User: The target is a bacterial multi-ubiquitin domain-containing protein: MYENNDIDEVIDLEIYAKESKDTPFGRKVRYRVKIDDKYYIIDHREPTGRELLRIADMNPPEGYRLDQKLRGGATKKIELDEKVDLAQPGIERFITIPLDTTEG
The starting nanobody, numbered sequentially along the chain, is: EVQLQASGGGLVQAGGSLRLSCAASRSLSDFIYLGWYRQAPGKQRELVASILNNGYTYYPDSVKGRFAISRDNAENTVYLQMNSLKPEDTAVYYCNTIDHTLDDFWGQGTQVTVSS

Folding the sequences together gives this model.
């Protein structure tokens, strides 16, 4: 569940790529994603779950589960080698869950 | 305001190496993102390397294994080490930063020309 303010904060890393708007370079696309409580800049469209975990400093990635938060509070598990398409509208939000063995 | 000064370009034979430098007018700790982009004539600007403030690096497949981004916080400088250069690496190379307020800064380009 997210607020209007979260949407406003995420809006337009694509549009901020036009900070180079006076150049003939065309648009560059950058994505702001939220992983747990932090924001990260991602400069390519389809990172894998493994890459997102490494970006969030969850090393080794094999020790963590990555879930994408969906509208309405549901989550979707992202496999380590699964590509996530960041070109979809709205903020991409993820949570990480350690895969520790049950020791207590 | 941030000033970014890119340098180190030049003419090199295929198979050779170059190191590009991008000196920043502020501490590199002010940035959450540092990147190198290139643009060949008639093509769109493309990412070739990036590094986040936590040290995570990304490279597209076209340069992975040949290019390495690094930074020197004491010198406020970002580097791009380019090895095993190919003629298709010929382009103007630009450095880029994003700060904590998500302001985007670009340096002037430096020309890299790789002869066959």
């Amino acid at each position: 569940m997210y607020e209007n303010n979260d949407i406003d904060e995420v809006i337009d890393l694509e549009i901020y790529a036009k900070e180079s708007k006076d150049t003939p370079f065309g648009r560059k696309v950058r994505y702001r994603v939220k992983i747990d409580d932090k924001y990260y800049i991602i400069d390519h469209r389809e990172p894998t779950g493994r890459e997102l975990l490494r970006i969030a400093d969850m090393n080794p990635p094999e020790g963590y589960r990555l879930d994408q938060k969906l509208r309405g509070g549901a989550t979707k598990k992202i496999e380590l080698d699964e590509k996530v398409d960041l070109a979809q509208p709205g903020i991409e939000r993820f949570i990480t869950i350690p895969l520790d063995t049950t020791e207590g | 305001e941030v000033q970014l000064q890119a340098s180190g370009g030049g003419l090199v034979q295929a198979g050779g190496s170059l190191r590009l430098s991008c000196a920043a007018s502020r501490s590199l700790s002010d940035f959450i993102y540092l990147g190198w982009y290139r643009q060949a004539p008639g093509k769109q600007r493309e990412l070739v390397a990036s590094i986040l403030n936590n040290g995570y690096t990304y490279y597209p497949d076209s340069v992975k294994g040949r290019f390495a981004i690094s930074r020197d916080n004491a010198e406020n400088t970002v580097y791009l080490q380019m090895n095993s250069l190919k003629p298709e690496d010929t382009a103007v190379y630009y450095c880029n930063t994003i700060d904590h307020t998500l302001d985007d800064f670009w340096g002037q380009g430096t020309q890299v020309t790789v002869s066959s």

Advisor: All structures and binding outcomes here are computed predictions, not measurements.

User: What does Y56I do to the nanobody?

Advisor: It underperforms the starting sequence in silico. In CDR2, Y56 lies against the target's helical residues E51, R54 and I55 and hydrogen bonds to E51. Isoleucine has neither ring nor hydroxyl, and the variant has no reliable pose.

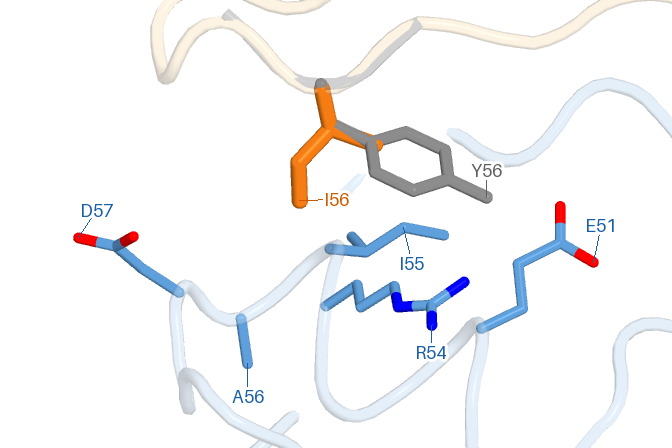
Y56I overlaid on the parent pose near target E51, R54 and I55, with the old side chain gray, the new one orange and target residues blue. Here and below, any dashes link polar atoms that lie close in one sampled model; the description keeps to bonds found in a majority of the models.

User: And Y33F?

Advisor: This substitution is expected to reduce affinity. Y33, in CDR1, touches the target's I41 and D43 and hydrogen bonds to D43. Phenylalanine removes only the hydroxyl, yet the pose becomes uncertain, suggesting that this bond matters.

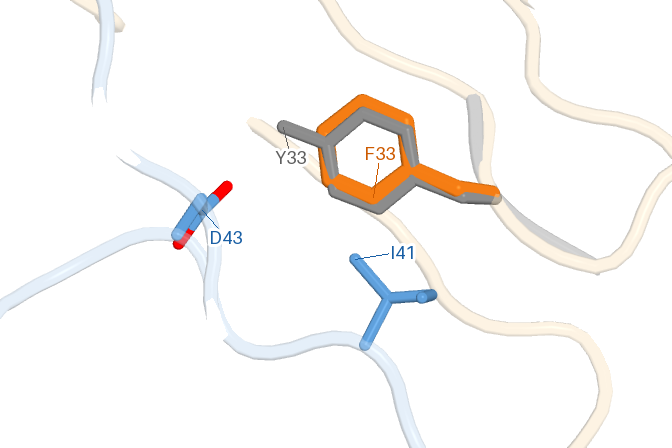
Y33F overlaid on the parent pose beside target I41 and D43.

User: What about L52T, N96F and I98L together?

Advisor: The trio underperforms in silico. In the parent sequence, L52 grazes the target's I41 and I55, while in CDR3 N96 hydrogen bonds to target R30 and I98 rests against it. Phenylalanine cannot supply that bond, but with three changes and no dependable pose, the cause is unclear.

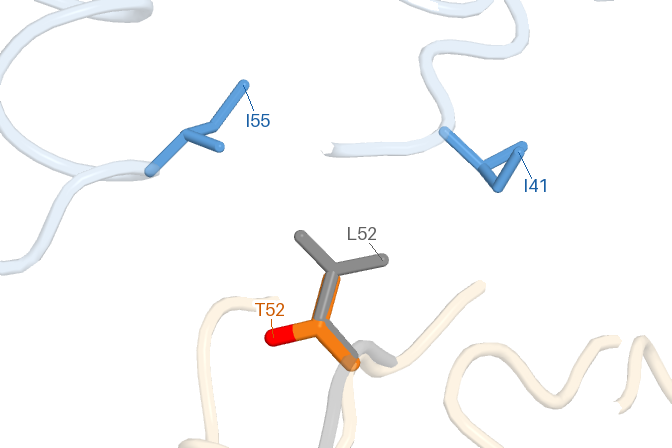
L52T overlaid on the parent pose near target I41 and I55.

User: How does Y58H fare?

Advisor: It is expected to enhance affinity greatly and becomes the parent sequence. Y58, in CDR2, lies against the target's H44 and E51. The smaller histidine keeps the H44 contact and adds a hydrogen bond to it, so a compact polar ring seems to suit this loop. The pose also shifts, and framework residues Q39 and R45 lose contact with target F25, so the gain may extend beyond one bond.

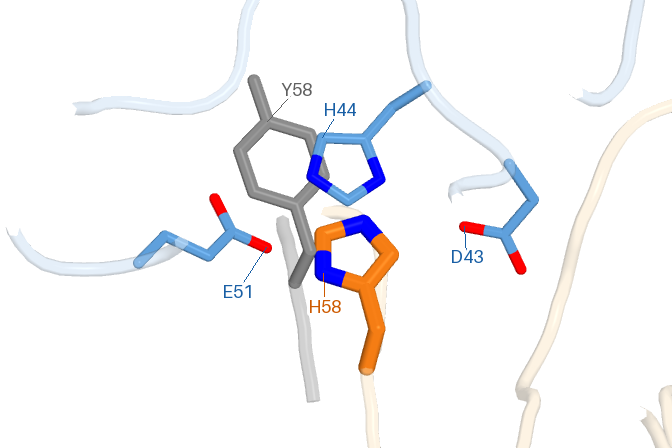
Y58H with target D43, H44 and E51.

User: What happens with Y33M?

Advisor: In silico, it falls far behind the parent sequence, with no trustworthy pose. Methionine could offer the target's I41 a hydrophobic surface, but like phenylalanine it cannot replace the hydrogen bond to D43.

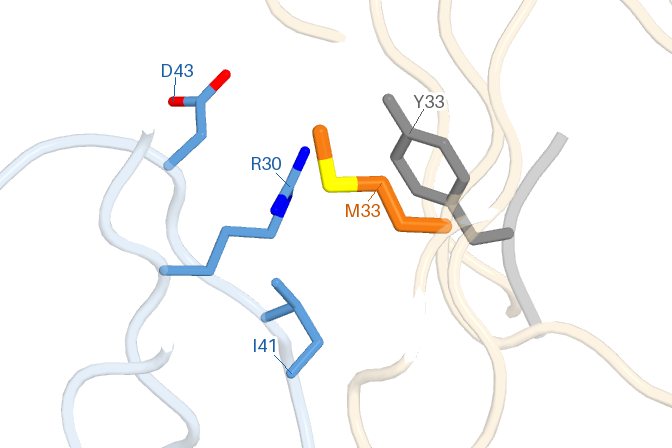
Y33M with target R30, I41 and D43.

User: Suppose the step combines L52F, Y56F and I98V.

Advisor: Predicted affinity drops sharply. F52 touches the target's I55 as well as I41, F56 keeps its packing but loses the bond to target E51, and residue 98 moves from target V10 to R30. As the pose shifts, the nanobody gains contacts with target F25 and T23, but its I32 leaves target I41 and its L102 leaves target V10. Losing that hydrophobic packing may hurt, though no single substitution can be blamed.

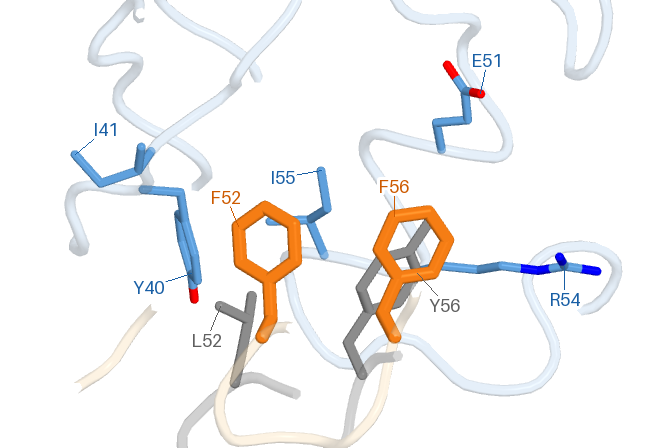
Y56F and L52F with target I41, E51, R54 and I55.

User: And Y56S?

Advisor: It underperforms badly in silico, and its placement is uncertain. Serine retains a hydroxyl but is probably too short to cover the target's E51, R54 and I55 as tyrosine does.

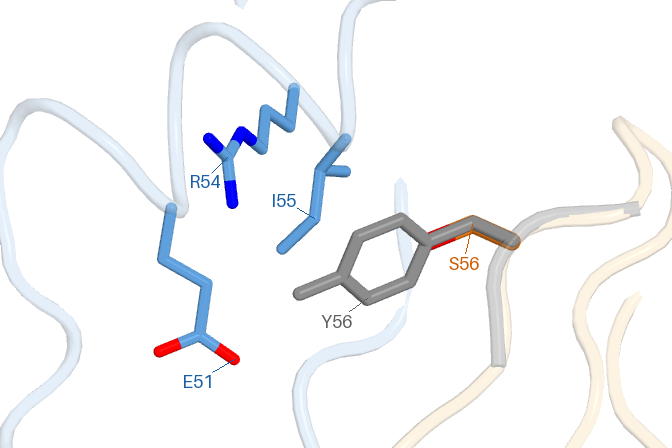
Y56S overlaid on the parent pose near target E51, R54 and I55.

User: What does D104N do?

Advisor: It outperforms the parent sequence in silico and is carried forward. D104, in CDR3, forms a salt bridge with the target's R30. Asparagine still hydrogen bonds to R30 and adds bonds to the backbone of target I7 and D8. The amide can donate as well as accept, and a neutral group may sit more easily in this acidic stretch. The nanobody's Y37 also gains packing against target R30, and its I98 against target I41.

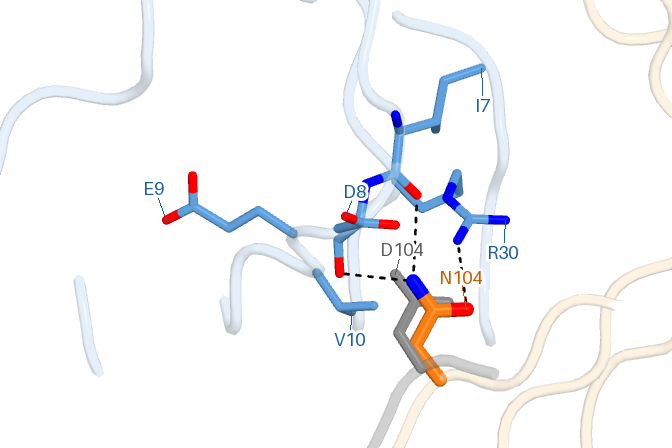
D104N with target I7, D8 and R30.

User: How about L52V, Y56D and L102Y?

Advisor: Together they are expected to reduce affinity substantially, and no clear pose emerges. In the parent sequence, L52 touches target I41, Y56 bonds to target E51, and L102 lies against target V10 and R32. Aspartate might repel E51 and tyrosine might crowd V10, but their effects cannot be separated.

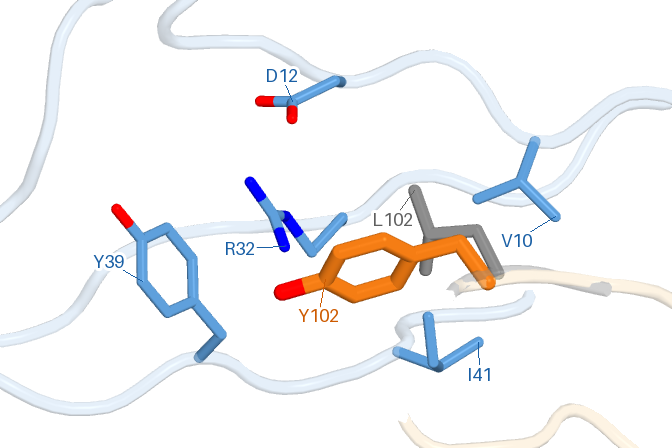
L102Y overlaid on the parent pose near target V10 and R32.

User: And Y56F with H58Q and N104K?

Advisor: This step underperforms heavily in silico, leaving the pose unresolved. It alters three hydrogen bonding residues: Y56 to target E51, H58 to target D43 and H44, and N104 to target R30 and the I7 and D8 backbone. Lysine would also put a positive charge near R30. Any of these could contribute.

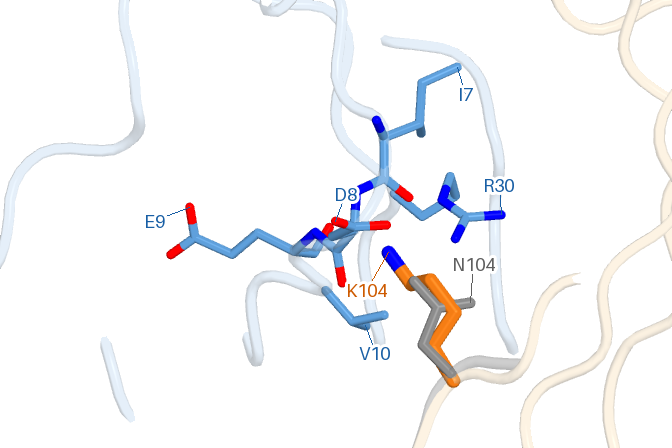
N104K overlaid on the parent pose near target I7, D8 and R30.

User: What about I98Y alone?

Advisor: A large loss of affinity is predicted. I98 makes a hydrophobic contact with I41 on a target strand. Tyrosine may be too bulky there, although the variant gives no firm pose to confirm it.

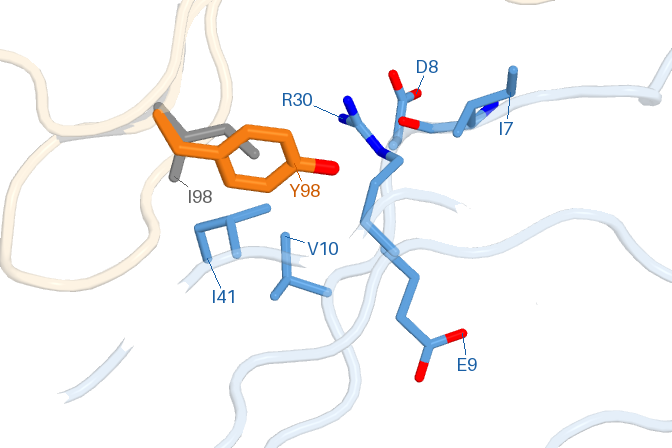
I98Y overlaid on the parent pose near target V10, R30 and I41.

User: What does Y56R do?

Advisor: It too is expected to reduce affinity greatly, with no convincing pose. Arginine could pair with the target's E51, but would also approach the positive R54. Taken with isoleucine and serine, this suggests that the helix prefers tyrosine's broad, neutral ring.

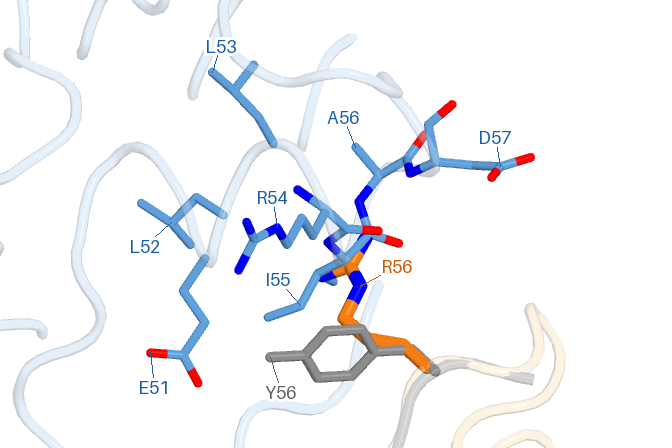
Y56R overlaid on the parent pose near target E51, R54 and I55.

User: And Y33R?

Advisor: It underperforms by a wide margin in silico and cannot be placed reliably. Arginine could bond to the target's D43, so a donor alone appears insufficient. Tyrosine probably suits the site by packing against target I41 while holding its hydroxyl at D43.

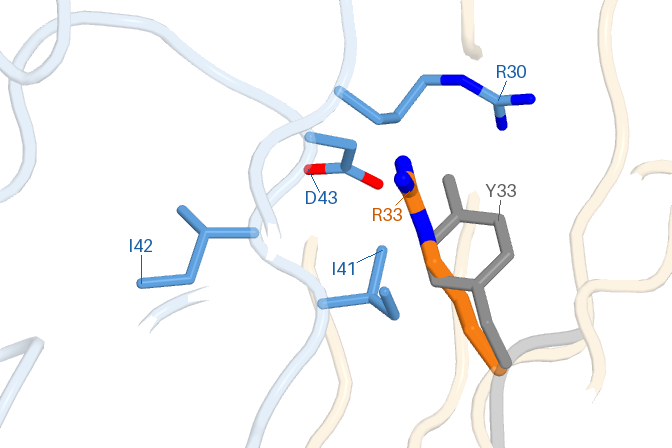
Y33R overlaid on the parent pose near target R30, I41 and D43.

User: How do I32M, S50Y and L102E fare?

Advisor: Expected affinity falls steeply, and the pose is undetermined. In the parent sequence, I32 touches target I41, S50 hydrogen bonds to target D43, and L102 covers target V10 and R32. Tyrosine may crowd D43, and glutamate is a poor partner for V10, but neither is tested alone.

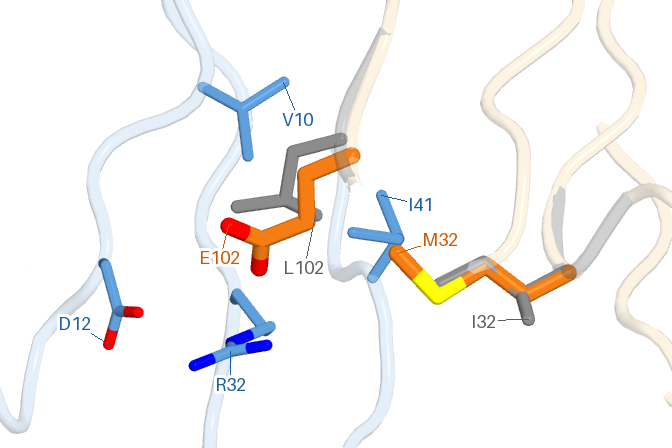
L102E and I32M overlaid on the parent pose near target V10, R32 and I41.

User: What about I32A, L102I and D103N?

Advisor: The combination is expected to enhance affinity, and all three enter the parent sequence. Alanine at 32 only brushes the target's I41, I102 keeps leucine's contacts with target V10 and R32, and residue 103 has no steady contact before or after. The nanobody's N104 gains a hydrogen bond to the side chain of target D8. Removing a negative charge near that acidic stretch might help, but the contacts do not single out a cause.

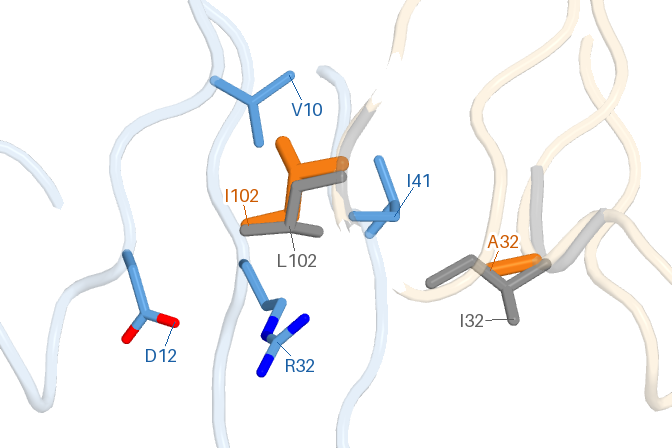
L102I and I32A with target V10, R32 and I41.

User: And T101Y?

Advisor: It strongly underperforms the parent sequence in silico, with no settled pose. T101 makes only glancing contact with the target's R32, so lost contacts hardly explain this. A large ring might clash or reshape CDR3.

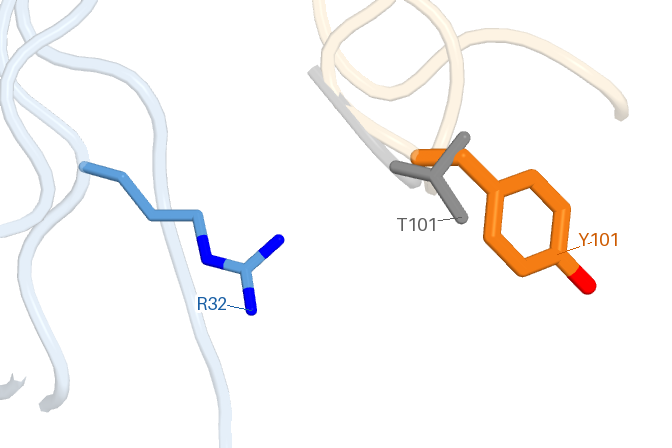
T101Y overlaid on the parent pose beside target R32.

User: What happens with Y33D, I98M and N104Y?

Advisor: They are expected to reduce affinity severely, and no credible pose results. In the parent sequence, Y33 and I98 both lie against the target's R30 and I41, and N104 bonds to target D8 and R30. Aspartate would also face the like charge of target D43. That fits the other losses at position 33, though all three changes may contribute.

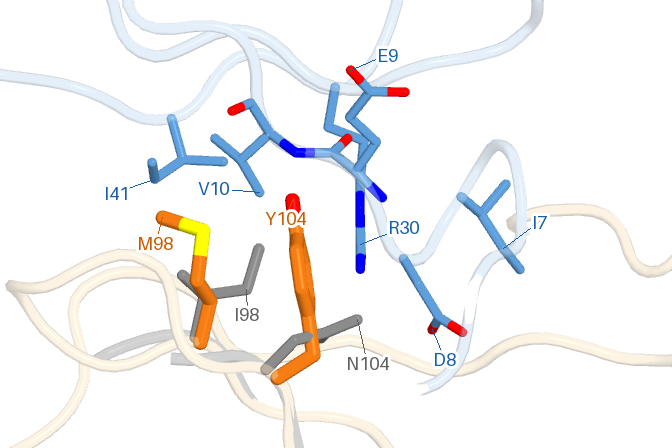
N104Y and I98M overlaid on the parent pose near target D8, R30 and I41.

User: How does N96S do?

Advisor: It underperforms in silico. Serine keeps asparagine's hydrogen bond to the target's R30, while the nanobody's I98 gains contact with target V10 and its N104 loses the side-chain bond to target D8. The longer amide may support CDR3 better, but the contacts leave this open.

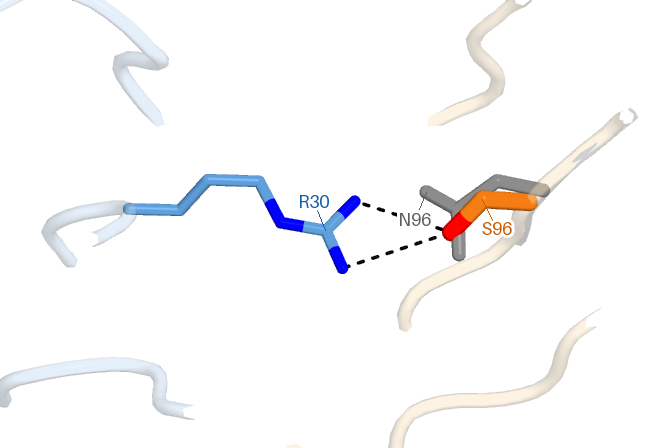
N96S with target R30.

User: And I102L?

Advisor: Predicted affinity is essentially unchanged, so the parent sequence keeps I102. Both side chains lie against the target's V10 and R32. This reversal suggests that the earlier gain owes more to I32A, D103N or both. N104 again loses its side-chain bond to target D8, so that bond alone probably explains neither that gain nor the N96S loss.

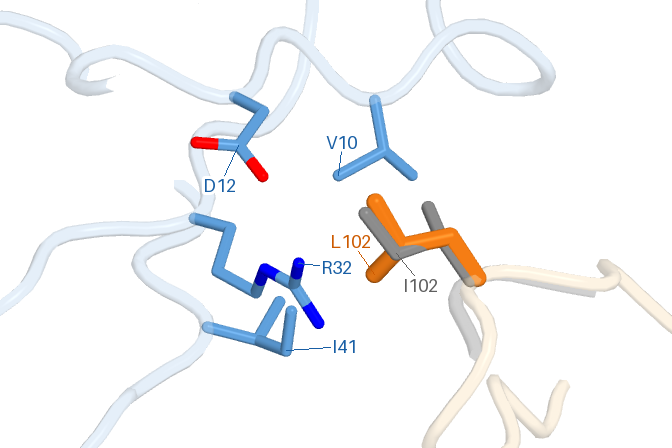
I102L with target V10 and R32.

User: Which design is best overall?

Advisor: The one carrying I32A, Y58H, L102I, D103N and D104N, which far outperforms the start in silico and has a confidently predicted interface: EVQLQASGGGLVQAGGSLRLSCAASRSLSDFAYLGWYRQAPGKQRELVASILNNGYTHYPDSVKGRFAISRDNAENTVYLQMNSLKPEDTAVYYCNTIDHTINNFWGQGTQVTVSS

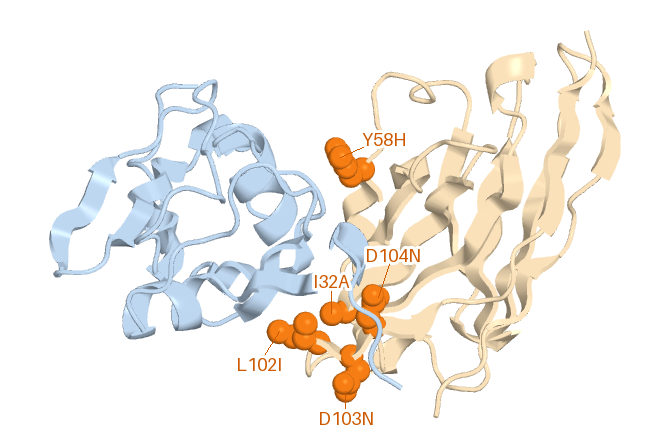
The final complex, with the target pale blue, the nanobody pale orange and side chains that differ from the start as orange spheres.

User: What does this target want from a binder?

Advisor: The predictions favor neutral hydrogen bonding groups around the target's D43 and H44 loop, supplied by the nanobody's Y33, S50 and H58. They favor tyrosine at binder position 56, covering the target's R54 and I55, although its bond to E51 is absent from the final model.

Around target R30, they favor asparagines at binder positions 96 and 104, the latter also reaching target D8, with framework Y37 and W106 packing against target I7. Medium-sized aliphatic side chains suit the target's strands: isoleucine at binder position 98 against I41, and isoleucine or leucine at 102 against V10 and R32.

The predictions disfavor replacing the binder's Y33 or Y56, even with an arginine that could pair with a nearby acid, as well as shortening N96 to serine or placing a bulky tyrosine at 98 or 101.